# Tuning an antibody Fv against an HTH cro/C1-type protein

The target is an HTH cro/C1-type domain-containing protein from Paenibacillaceae, possibly a single domain of it.

Target sequence: MHIGRCLLPEILKELNWTQQDLADKTGISRSHIADICRKRYVTMSLPTALKVAFATGRPVESLYEIFYDEEESR

Starting Fv, with VH and VL each numbered sequentially: VH: EVQLVESGAEVVKPGASVKMSCKASGYTLTISIDHWIKQTPGQGLEWIGAILPIFDLTSYTQKFKVKATLTSDKSSSTAYMQLSSLTSEDSAVYFCARSDIGRYGLFRYWGQGTSVTVSS VL: DIVMTQSPASLTVSLGQRATISCRASKSLSLSSKNSLHWYQQRPGQPPKLLIYLASNLASGVPARFNGSGSGTDFTLNIHPVEEEDAATYYCQHTRYYPVTFGSGTKLEIK

Backbone model:
Amino acid sequence: MHIGRCLLPEILKELNWTQQDLADKTGISRSHIADICRKRYVTMSLPTALKVAFATGRPVESLYEIFYDEEESR
Amino acid sequence: EVQLVESGAEVVKPGASVKMSCKASGYTLTISIDHWIKQTPGQGLEWIGAILPIFDLTSYTQKFKVKATLTSDKSSSTAYMQLSSLTSEDSAVYFCARSDIGRYGLFRYWGQGTSVTVSS
Amino acid sequence: DIVMTQSPASLTVSLGQRATISCRASKSLSLSSKNSLHWYQQRPGQPPKLLIYLASNLASGVPARFNGSGSGTDFTLNIHPVEEEDAATYYCQHTRYYPVTFGSGTKLEIK
């Protein structure tokens, strides 16, 4: 398994949310959310990922592209 | 395994508030989300909202944003829902359910339901 | 909000025959080749019980006579052969994003 790019920009577009909307729902600063969206190949901290996953109603693993090897398939 | 036990049935008057509880027993090794679901007689299931206790974050269906308040007590593994300004339309069975944050939101565990009757 | 349209509202099936329940979502439930669509069984006086998760996976302890299929917006629950204990109401549910919504339910009766 390896982690690809962050999907938060696409998620916000699908939800029709601004970055400020997500900031309001998570308590994460808008500037931090903007950094996450811009730095697509940088992972977010576990606390940040959990807050974003909950606020958007998405599984935490759906915040990033994830590629599975056959050996990791279960 | 996790078991969810809800508080007992409530018979209340219009305009009152009610606070029900959902206590989890057994250990979970994952970060859990507590959900609340309304079921009226002969009706389907309506998701009221959820709480993520570790960060005290909540999310609600728009219909319930004013009606319901979700809280939790992490130390006792108990989730709470308060319903305010009760009317006869709030008479229902209310379920709590639990999902794990990394498991596609599956409601694997359900409480037995709390019956609320609003008599006028 | 994603609207879940479930049909039929009720269904009567002879013991041993096939019951087929359909569920349609107003938006695709597919994400990374997984469909966030789940099926629940609710017997009278009981909470819902998870039957099928991610469209086609049987939950632990669920008999093989339950089968889920479909993708995107159209999903089907099949029960074959139908047994007496399958008399219940069945709900589809999505978890694509909040708010979570359920289908209106299908009541299955055995004759």
């Amino acid at each position: 398994m390896h982690i690809g790019r962050c999907l938060l920009p696409e998620i916000l577009k699908e939800l029709n949310w601004t970055q400020q909307d997500l900031a309001d729902k998570t308590g994460i600063s808008r500037s931090h959310i903007a950094d996450i969206c811009r730095k697509r190949y940088v992972t977010m901290s576990l606390p940040t990922a959990l807050k974003v996953a909950f606020a958007t109603g998405r599984p935490v693993e759906s915040l990033y592209e994830i590629f599975y090897d056959e050996e990791e398939s279960r | 395994e996790v078991q969810l036990v809800e508080s007992g049935a409530e018979v209340v008057k219009p305009g009152a508030s009610v606070k029900m509880s959902c206590k989890a027993s057994g250990y979970t090794l994952t970060i859990s989300i507590d959900h609340w679901i309304k079921q009226t007689p002969g009706q389907g299931l309506e998701w009221i909202g959820a709480i993520l206790p570790i960060f005290d974050l909540t999310s609600y269906t728009q219909k319930f944003k004013v009606k319901a308040t979700l809280t939790s007590d992490k130390s006792s593994s108990t989730a709470y829902m308060q319903l305010s300004s009760l009317t006869s339309e709030d008479s229902a069975v209310y379920f709590c359910a639990r999902s794990d944050i990394g498991r596609y939101g599956l409601f694997r565990y359900w409480g037995q339901g709390t019956s609320v009757t609003v008599s006028s | 909000d994603i609207v879940m349209t479930q049909s039929p509202a009720s269904l009567t099936v002879s013991l041993g025959q096939r019951a087929t329940i359909s569920c349609r979502a107003s938006k695709s439930l597919s994400l990374s080749s997984k469909n966030s669509l789940h099926w629940y069984q609710q017997r009278p006086g009981q909470p819902p019980k998870l039957l099928i998760y991610l469209a086609s996976n049987l939950a632990s302890g669920v008999p093989a006579r339950f089968n889920g299929s479909g993708s995107g917006t159209d999903f089907t629950l099949n029960i074959h052969p139908v047994e007496e204990e399958d008399a219940a109401t069945y709900y589809c549910q999505h978890t694509r994003y909040y708010p979570v919504t359920f289908g209106s339910g299908t009541k299955l009766e055995i004759k």

All structures and changes in binding described here are computed predictions, not measurements.

## Trial 1: VH L52V, VL Y97W and VL Y98R

VH L52, in CDR-H2, packs against target F54. In CDR-L3, VL Y97 rests on target L15 and R58, and VL Y98 on target F54 and G57. With all three replaced, predicted affinity is lower, and the starting design remains the running best.

The variant cannot be placed reliably on the target, so its contacts are unknown. Shortening one neighbour of target F54 while charging another could disrupt a nonpolar patch, but no single substitution can be blamed.

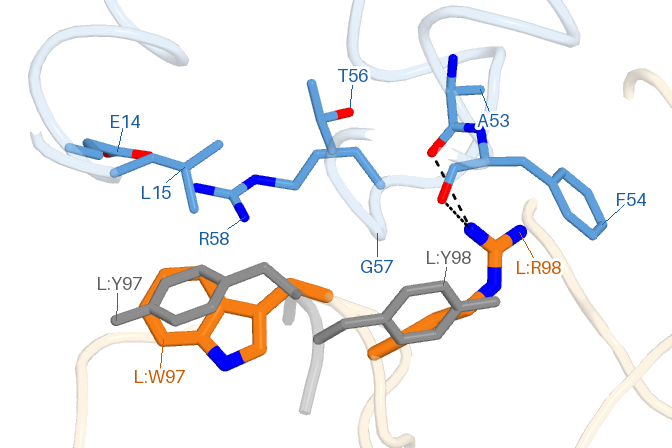
VL Y98R and Y97W near target L15, F54, G57 and R58, with old side chains gray, new ones orange and target residues blue. Throughout, dashed lines are the polar contacts of just the one model drawn; a bond that most other predictions lack is treated as absent in the text.

## Trial 2: VH S59M

VH S59 is a small polar residue in CDR-H2 that touches target F54. Methionine leaves predicted affinity about the same and is not kept.

The longer side chain retains that contact and also reaches target K25. The position seems to have room to spare, with little reward for filling it this way.

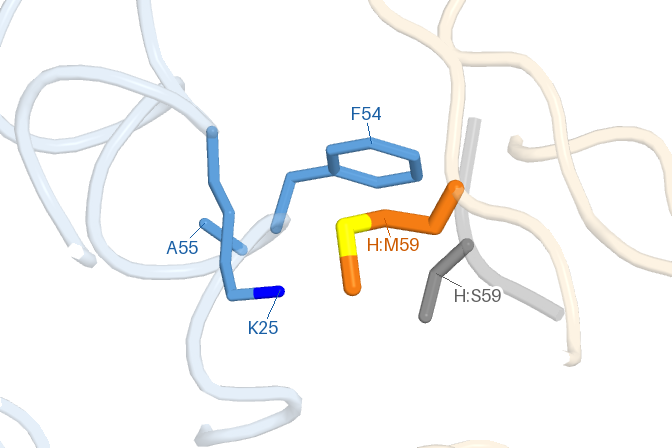
VH S59M with target K25, F54 and A55.

## Trial 3: VL Y97F

This substitution removes just the hydroxyl from VL Y97, which lies against target L15 and R58. No real change in binding is predicted, and tyrosine stays.

Phenylalanine only grazes target L15, T56, G57 and R58. Since looser contact costs nothing evident, the tyrosine's hydroxyl and packing probably contribute little.

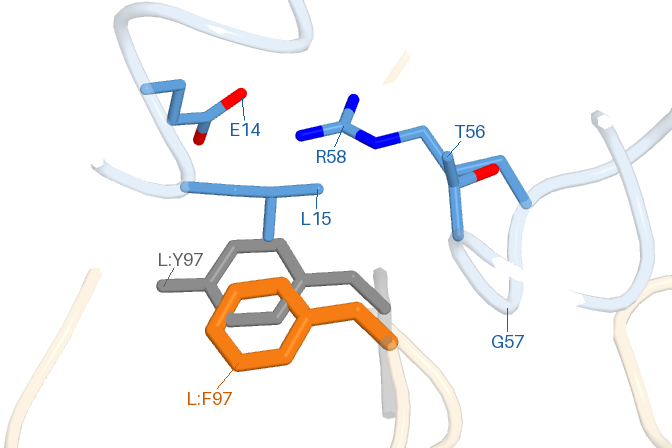
VL Y97F with target L15, T56, G57 and R58.

## Trial 4: VH I101M

VH I101, in CDR-H3, packs against L50 on a target helix. The methionine variant is expected to bind about as well as the running best and is set aside.

It touches the same leucine, suggesting that either hydrophobic side chain can supply this one contact.

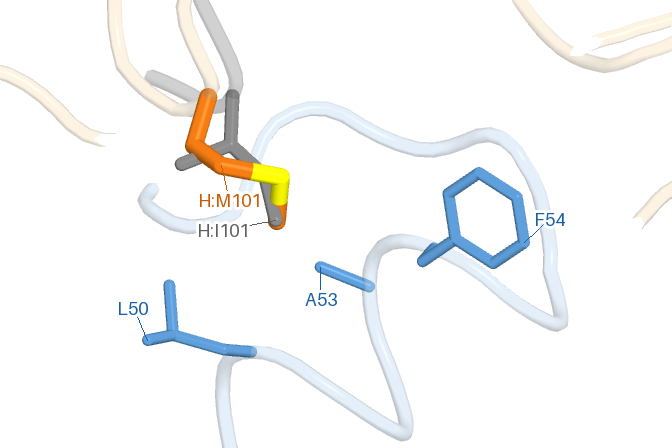
VH I101M with target L50, A53 and F54.

## Trial 5: VH L52E, VH S59Y and VL Y98V

VH L52, VH S59 and VL Y98 all touch target F54, and the last also meets target G57. Replacing them together is predicted to weaken binding greatly, so the starting design stands.

No trustworthy model of the complex emerges. Glutamate is costly to bury beside a phenyl ring, tyrosine may crowd the space that serine occupied, and valine has less reach than the ring it replaces. Any of these could contribute.

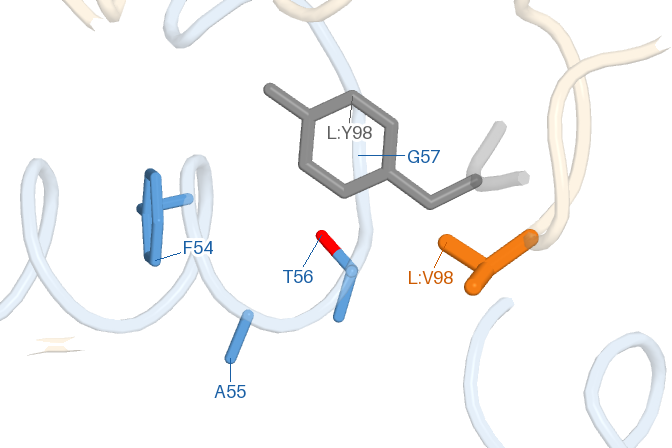
VL Y98V with target F54, A55, T56 and G57.

## Trial 6: VL Y97Q

The ring of VL Y97, lying on target L15 and R58, gives way to a flexible amide. This is expected to enhance affinity, and the variant becomes the running best.

VL Q97 loses the leucine contact but both packs against target R58 and hydrogen-bonds to it. Elsewhere, VH L52 reaches target L50, and the backbones of VH G102 and R103 hydrogen-bond to target E61. A well-placed polar partner probably suits the arginine better than a ring does, and the adjustments in VH may share in the gain.

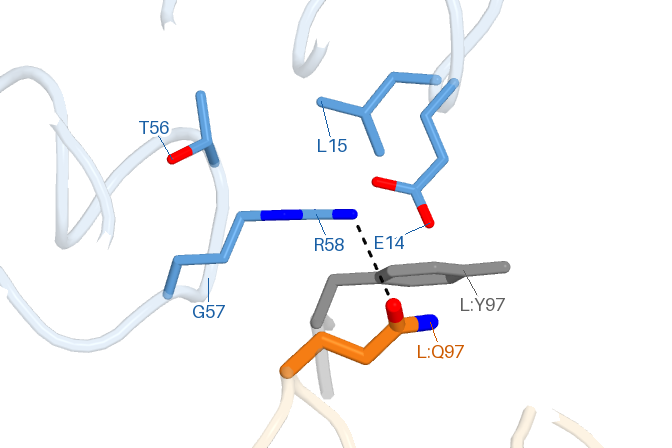
VL Y97Q with target E14, L15 and R58.

## Trial 7: VL S33G

VL S33, in CDR-L1, only brushes target Y68. With glycine here, predicted affinity is essentially unchanged, and the serine is retained.

Glycine has no lasting contact with the target, so the original touch was probably incidental.

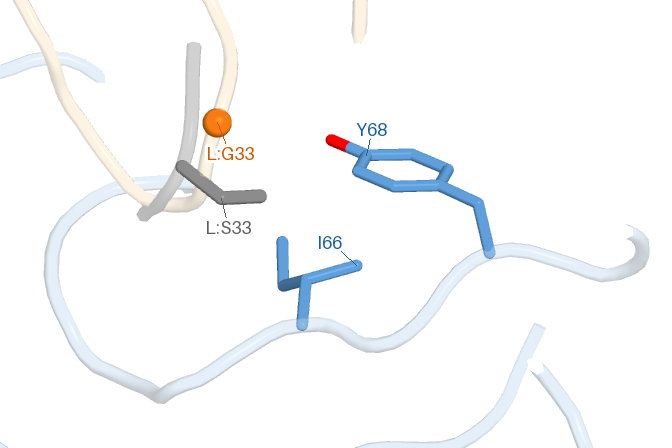
VL S33G with target I66 and Y68.

## Trial 8: VH F55M, VH L57I and VL S32A

In CDR-H2, VH F55 covers target P47, L50 and K51, while VH L57 touches target K51 and F54. VL S32, in CDR-L1, skims target E61, Y64 and I66. The triple variant is expected to be a weaker binder and is dropped.

VH M55 reaches the same three residues, VH I57 keeps only target F54, and VL A32 grazes target S62. Losing a flat ring or the second contact with the lysine could matter, but their effects cannot be separated here.

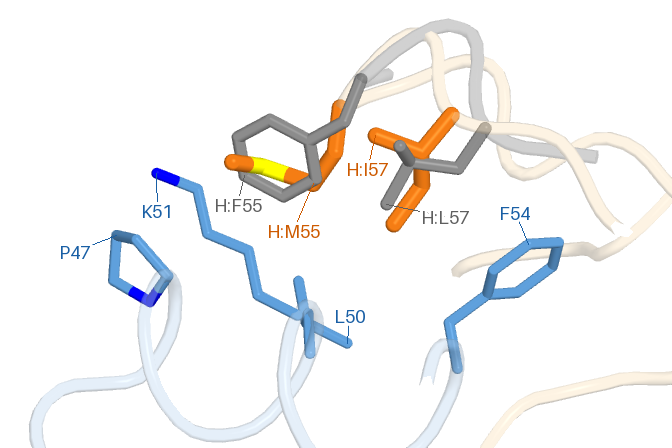
VH F55M and L57I with target P47, L50, K51 and F54.

## Trial 9: VH A50E, VH I101L and VL S32Y

VH A50 sits against target F54, VH I101 now touches target L50 and V60, and VL S32 lightly meets target E61, Y64 and I66. Together these substitutions are expected to reduce affinity, and none is carried forward.

The Fv shifts on the target. VH E50 still meets target F54, VH L101 touches target L50, A53 and F54, and VL Y32 just reaches target I11. VH L57 gains target T26, but VH L52 leaves target L50, VH S59 leaves target F54, and VH G102 loses its hydrogen bond to target E61. A carboxylate against the phenyl ring is a plausible cause, though it is not tested alone.

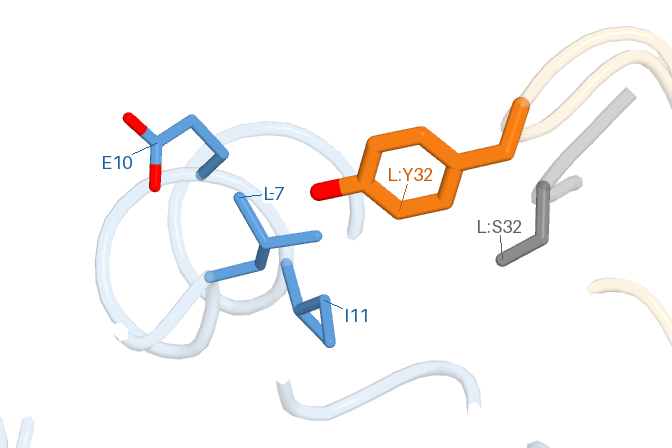
VL S32Y with target L7, E10 and I11, the old binder laid onto the new pose.

## Trial 10: VL R96Y

VL R96, in CDR-L3, forms a salt bridge with target E14 but also lies close to the positive charge of target R58. Tyrosine is predicted to strengthen binding, and it joins VL Q97 in the running best.

The new ring makes only light contact with target G57, R58 and P59. The gain therefore probably comes from relieving repulsion between the arginines. A salt bridge can be worth giving up when it brings like charges together.

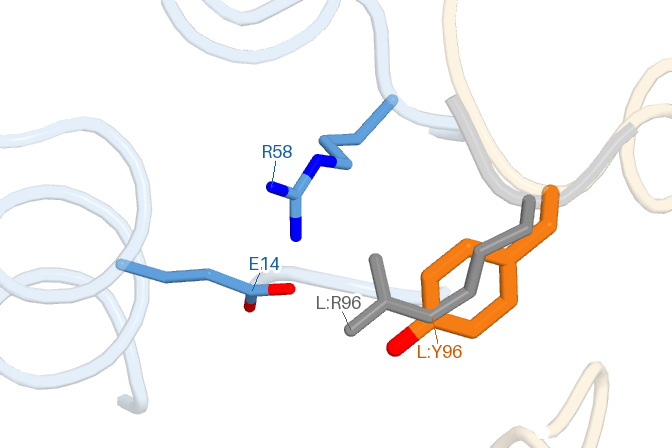
VL R96Y with target E14 and R58.

## Trial 11: VH L52W, VL K27I and VL L31I

VH L52 packs against target F54. In CDR-L1, VL K27 makes a salt bridge with target E14 while lying near target R58, and VL L31 touches target S62. Predicted affinity is much lower for this combination, which is discarded.

VH W52 touches target L50 and F54, VL I31 spreads over target P59, E61 and S62, and VL I27 has no persistent partner. Meanwhile VH I31 loses target L50, and VH L57 loses target K51. The bulky tryptophan may displace its neighbours, or the missing salt bridge may be costly. Either way, removing a positive charge near target R58 does not guarantee a gain.

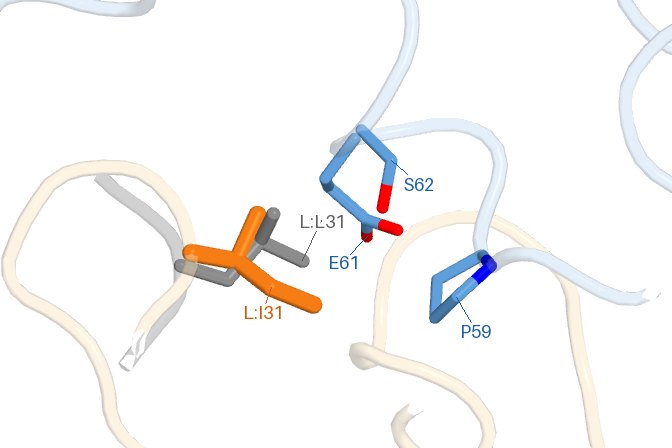
VL L31I with target P59, E61 and S62.

## Trial 12: VH L52F

This time VH L52, the leucine against target F54, changes alone. Phenylalanine is predicted to weaken binding, so leucine stays.

The ring touches both target L50 and F54, while VL S32 loses a contact with target I66. The contacts do not clearly explain the result. Valine, glutamate and tryptophan also appear in poorer variants, which is consistent with a site that suits leucine's size and shape.

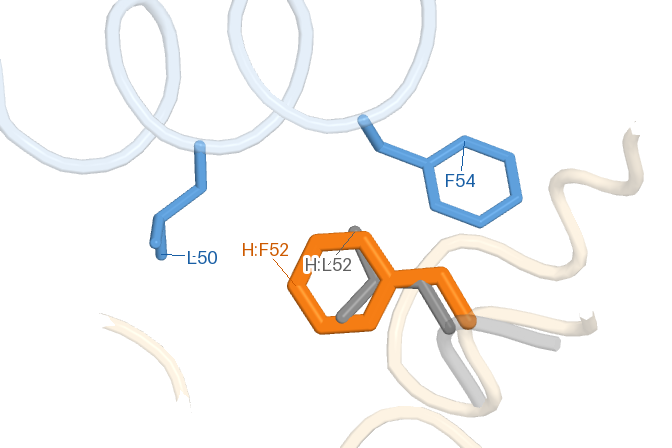
VH L52F with target L50 and F54.

## Trial 13: VL S36R

VL S36, in CDR-L1, has no regular contact with the target. The arginine variant is expected to be a far weaker binder and is not adopted.

VL R36 packs against target P59 and forms a salt bridge with target E61, and VL Y96 gains a hydrogen bond to target E14. However, VH R103 and Y104 lose their backbone hydrogen bonds to target E61, and VH Y104 stops packing against it. The arginine seems to compete with CDR-H3 for a glutamate that was already well paired.

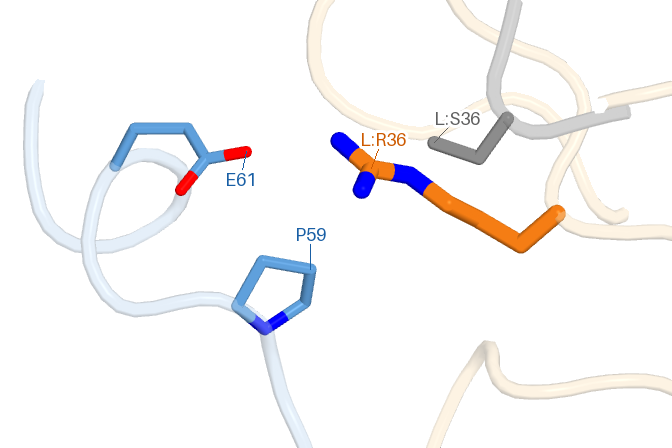
VL S36R with target P59 and E61.

## Trial 14: VH F55D

VH F55 lies across target P47, L50 and K51. A small, charged aspartate in its place is expected to reduce affinity sharply, leaving the running best as it was.

VH D55 touches target K51 and forms a salt bridge with it, but abandons the proline and leucine. An ion pair that must compete with water is probably poor compensation for that nonpolar packing.

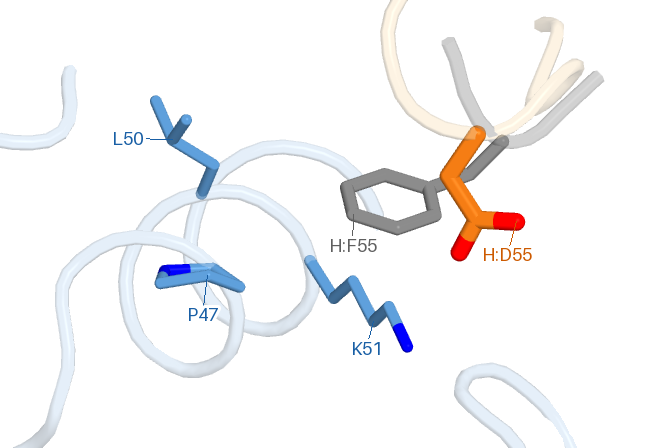
VH F55D with target P47, L50 and K51.

## Trial 15: VH G102L

VH G102, in CDR-H3, makes faint contact with target V60 and E61. Adding a leucine side chain leaves predicted affinity about level, and the running best keeps glycine.

VH L102 packs against target V60, and VL Y96 gains packing and a hydrogen bond at target E14, plus a backbone hydrogen bond to target R58. In exchange, VH I101 loses target V60, and VH R103 and Y104 lose their backbone bonds to target E61. The gains and losses appear to cancel.

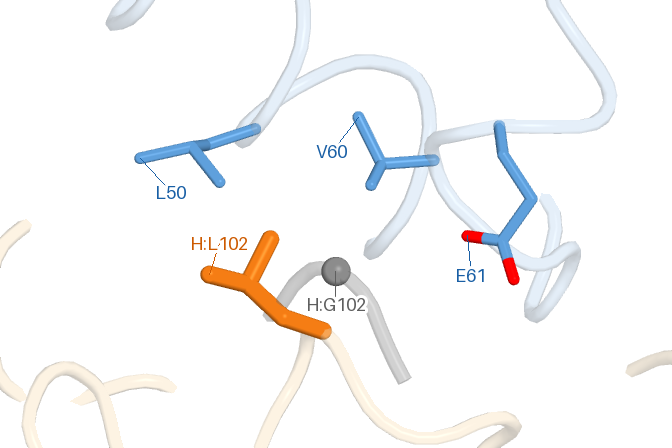
VH G102L with target L50, V60 and E61.

## Trial 16: VH I101M

The substitution from trial 4 returns in a different setting, with VH I101 touching target V60 as well as L50. Now predicted affinity is lower, and isoleucine is kept.

Methionine again packs only against target L50. That matched isoleucine earlier, but here it forfeits a contact, which likely explains the difference. A neutral substitution need not stay neutral once the rest of the interface changes.

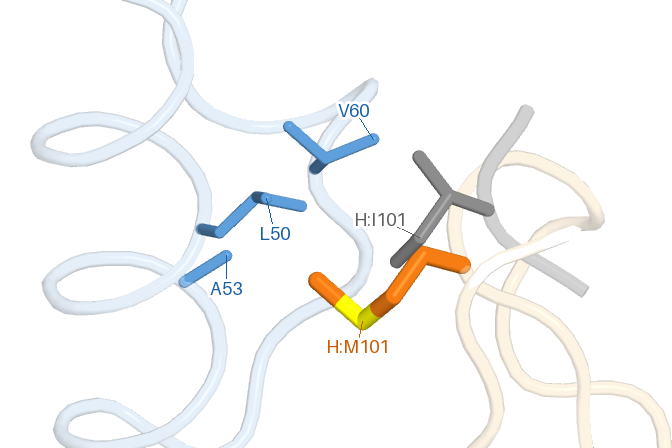
VH I101M with target L50, A53 and V60.

## Trial 17: VH F55I

Isoleucine keeps the hydrophobic character of VH F55, whose ring spans target P47, L50 and K51. The variant is expected to be a weaker binder and is passed over.

VH I55 holds target L50 and K51 but misses P47. VH I31 also loses target L50, and VH L57 loses target K51. Taken with the aspartate and methionine variants, this suggests that the broad ring both covers the helix and supports nearby packing.

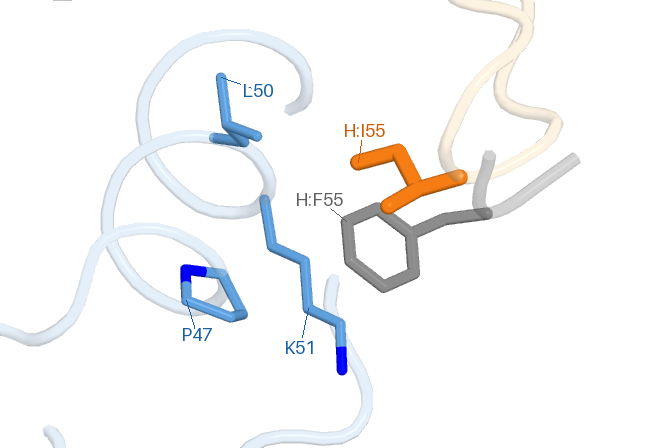
VH F55I with target P47, L50 and K51.

## Trial 18: VH G102L, VH Y104P and VL Y98F

VH G102 grazes target V60 and E61. VH Y104 packs against target E61, binds it through a backbone hydrogen bond, and also hydrogen-bonds to target Y68. VL Y98 rests on target F54 and G57, with a backbone-to-backbone hydrogen bond to G57. The three substitutions together are expected to enhance affinity, and all enter the running best.

VH P104 settles against target G57 and R58, while VH L102 only skims target P59, V60 and E61. VL F98 covers target F54, T56 and G57, and its backbone bond moves to T56. VH R103 trades its backbone bond to target E61 for a salt bridge, and VH I101 exchanges target V60 for F54. VL L31 gains target R58, while VL S32 loses target I66.

Proline may stiffen CDR-H3, and phenylalanine may suit the nonpolar patch better than tyrosine. VH G102L was neutral alone, so the gain probably involves one or both of the other substitutions, but neither is isolated.

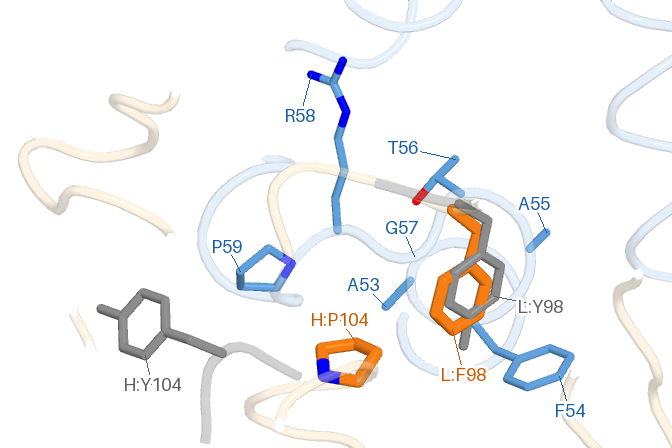
VH Y104P and VL Y98F with target F54, T56, G57, R58 and P59, the old binder laid onto the new pose.

## What the target wants from a binder

The best design overall carries VH G102L and Y104P with VL R96Y, Q97 in place of Y97, and Y98F. Its predicted affinity is much higher than that of the starting Fv, and its interface is modelled with confidence.

Final sequence: VH: EVQLVESGAEVVKPGASVKMSCKASGYTLTISIDHWIKQTPGQGLEWIGAILPIFDLTSYTQKFKVKATLTSDKSSSTAYMQLSSLTSEDSAVYFCARSDILRPGLFRYWGQGTSVTVSS VL: DIVMTQSPASLTVSLGQRATISCRASKSLSLSSKNSLHWYQQRPGQPPKLLIYLASNLASGVPARFNGSGSGTDFTLNIHPVEEEDAATYYCQHTYQFPVTFGSGTKLEIK

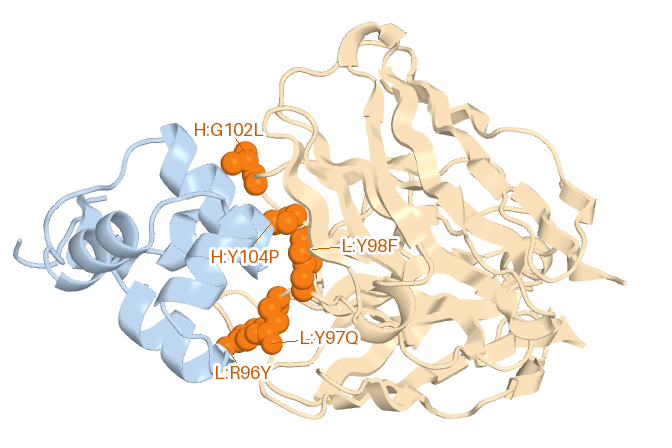
The whole final complex, with the target pale blue, the binder pale orange and the side chains that differ from the start as orange spheres.

The predictions favor well-fitted, largely nonpolar cover for the target helix bearing P47, L50, K51 and F54. Target F54 is the hub, surrounded by VH I33, A50, L52, L57, S59 and I101 and by VL F98. The clearest preferences are leucine at VH 52, phenylalanine at VH 55 and isoleucine at VH 101, while VH 59 tolerates a longer side chain.

Around the target's G57–P59 loop, they favor neutral partners. Glutamine at VL 97 hydrogen-bonds to target R58, and tyrosine at VL 96 ends up packing against that arginine and hydrogen-bonding to target E14. VH P104 and VL F98 also line the loop, though they are supported only as part of a combination. Salt bridges remain from VL K27 to target E14 and from VH R103 to target E61.

The predictions argue against arginine at VL 96, close to target R58, and at VL 36, where it appears to pull target E61 away from CDR-H3. They also disfavor a bulky ring at VH 52 and the loss of the ring at VH 55, even in return for a salt bridge. Charged side chains against target F54 appear only in poorer variants, although always alongside other substitutions.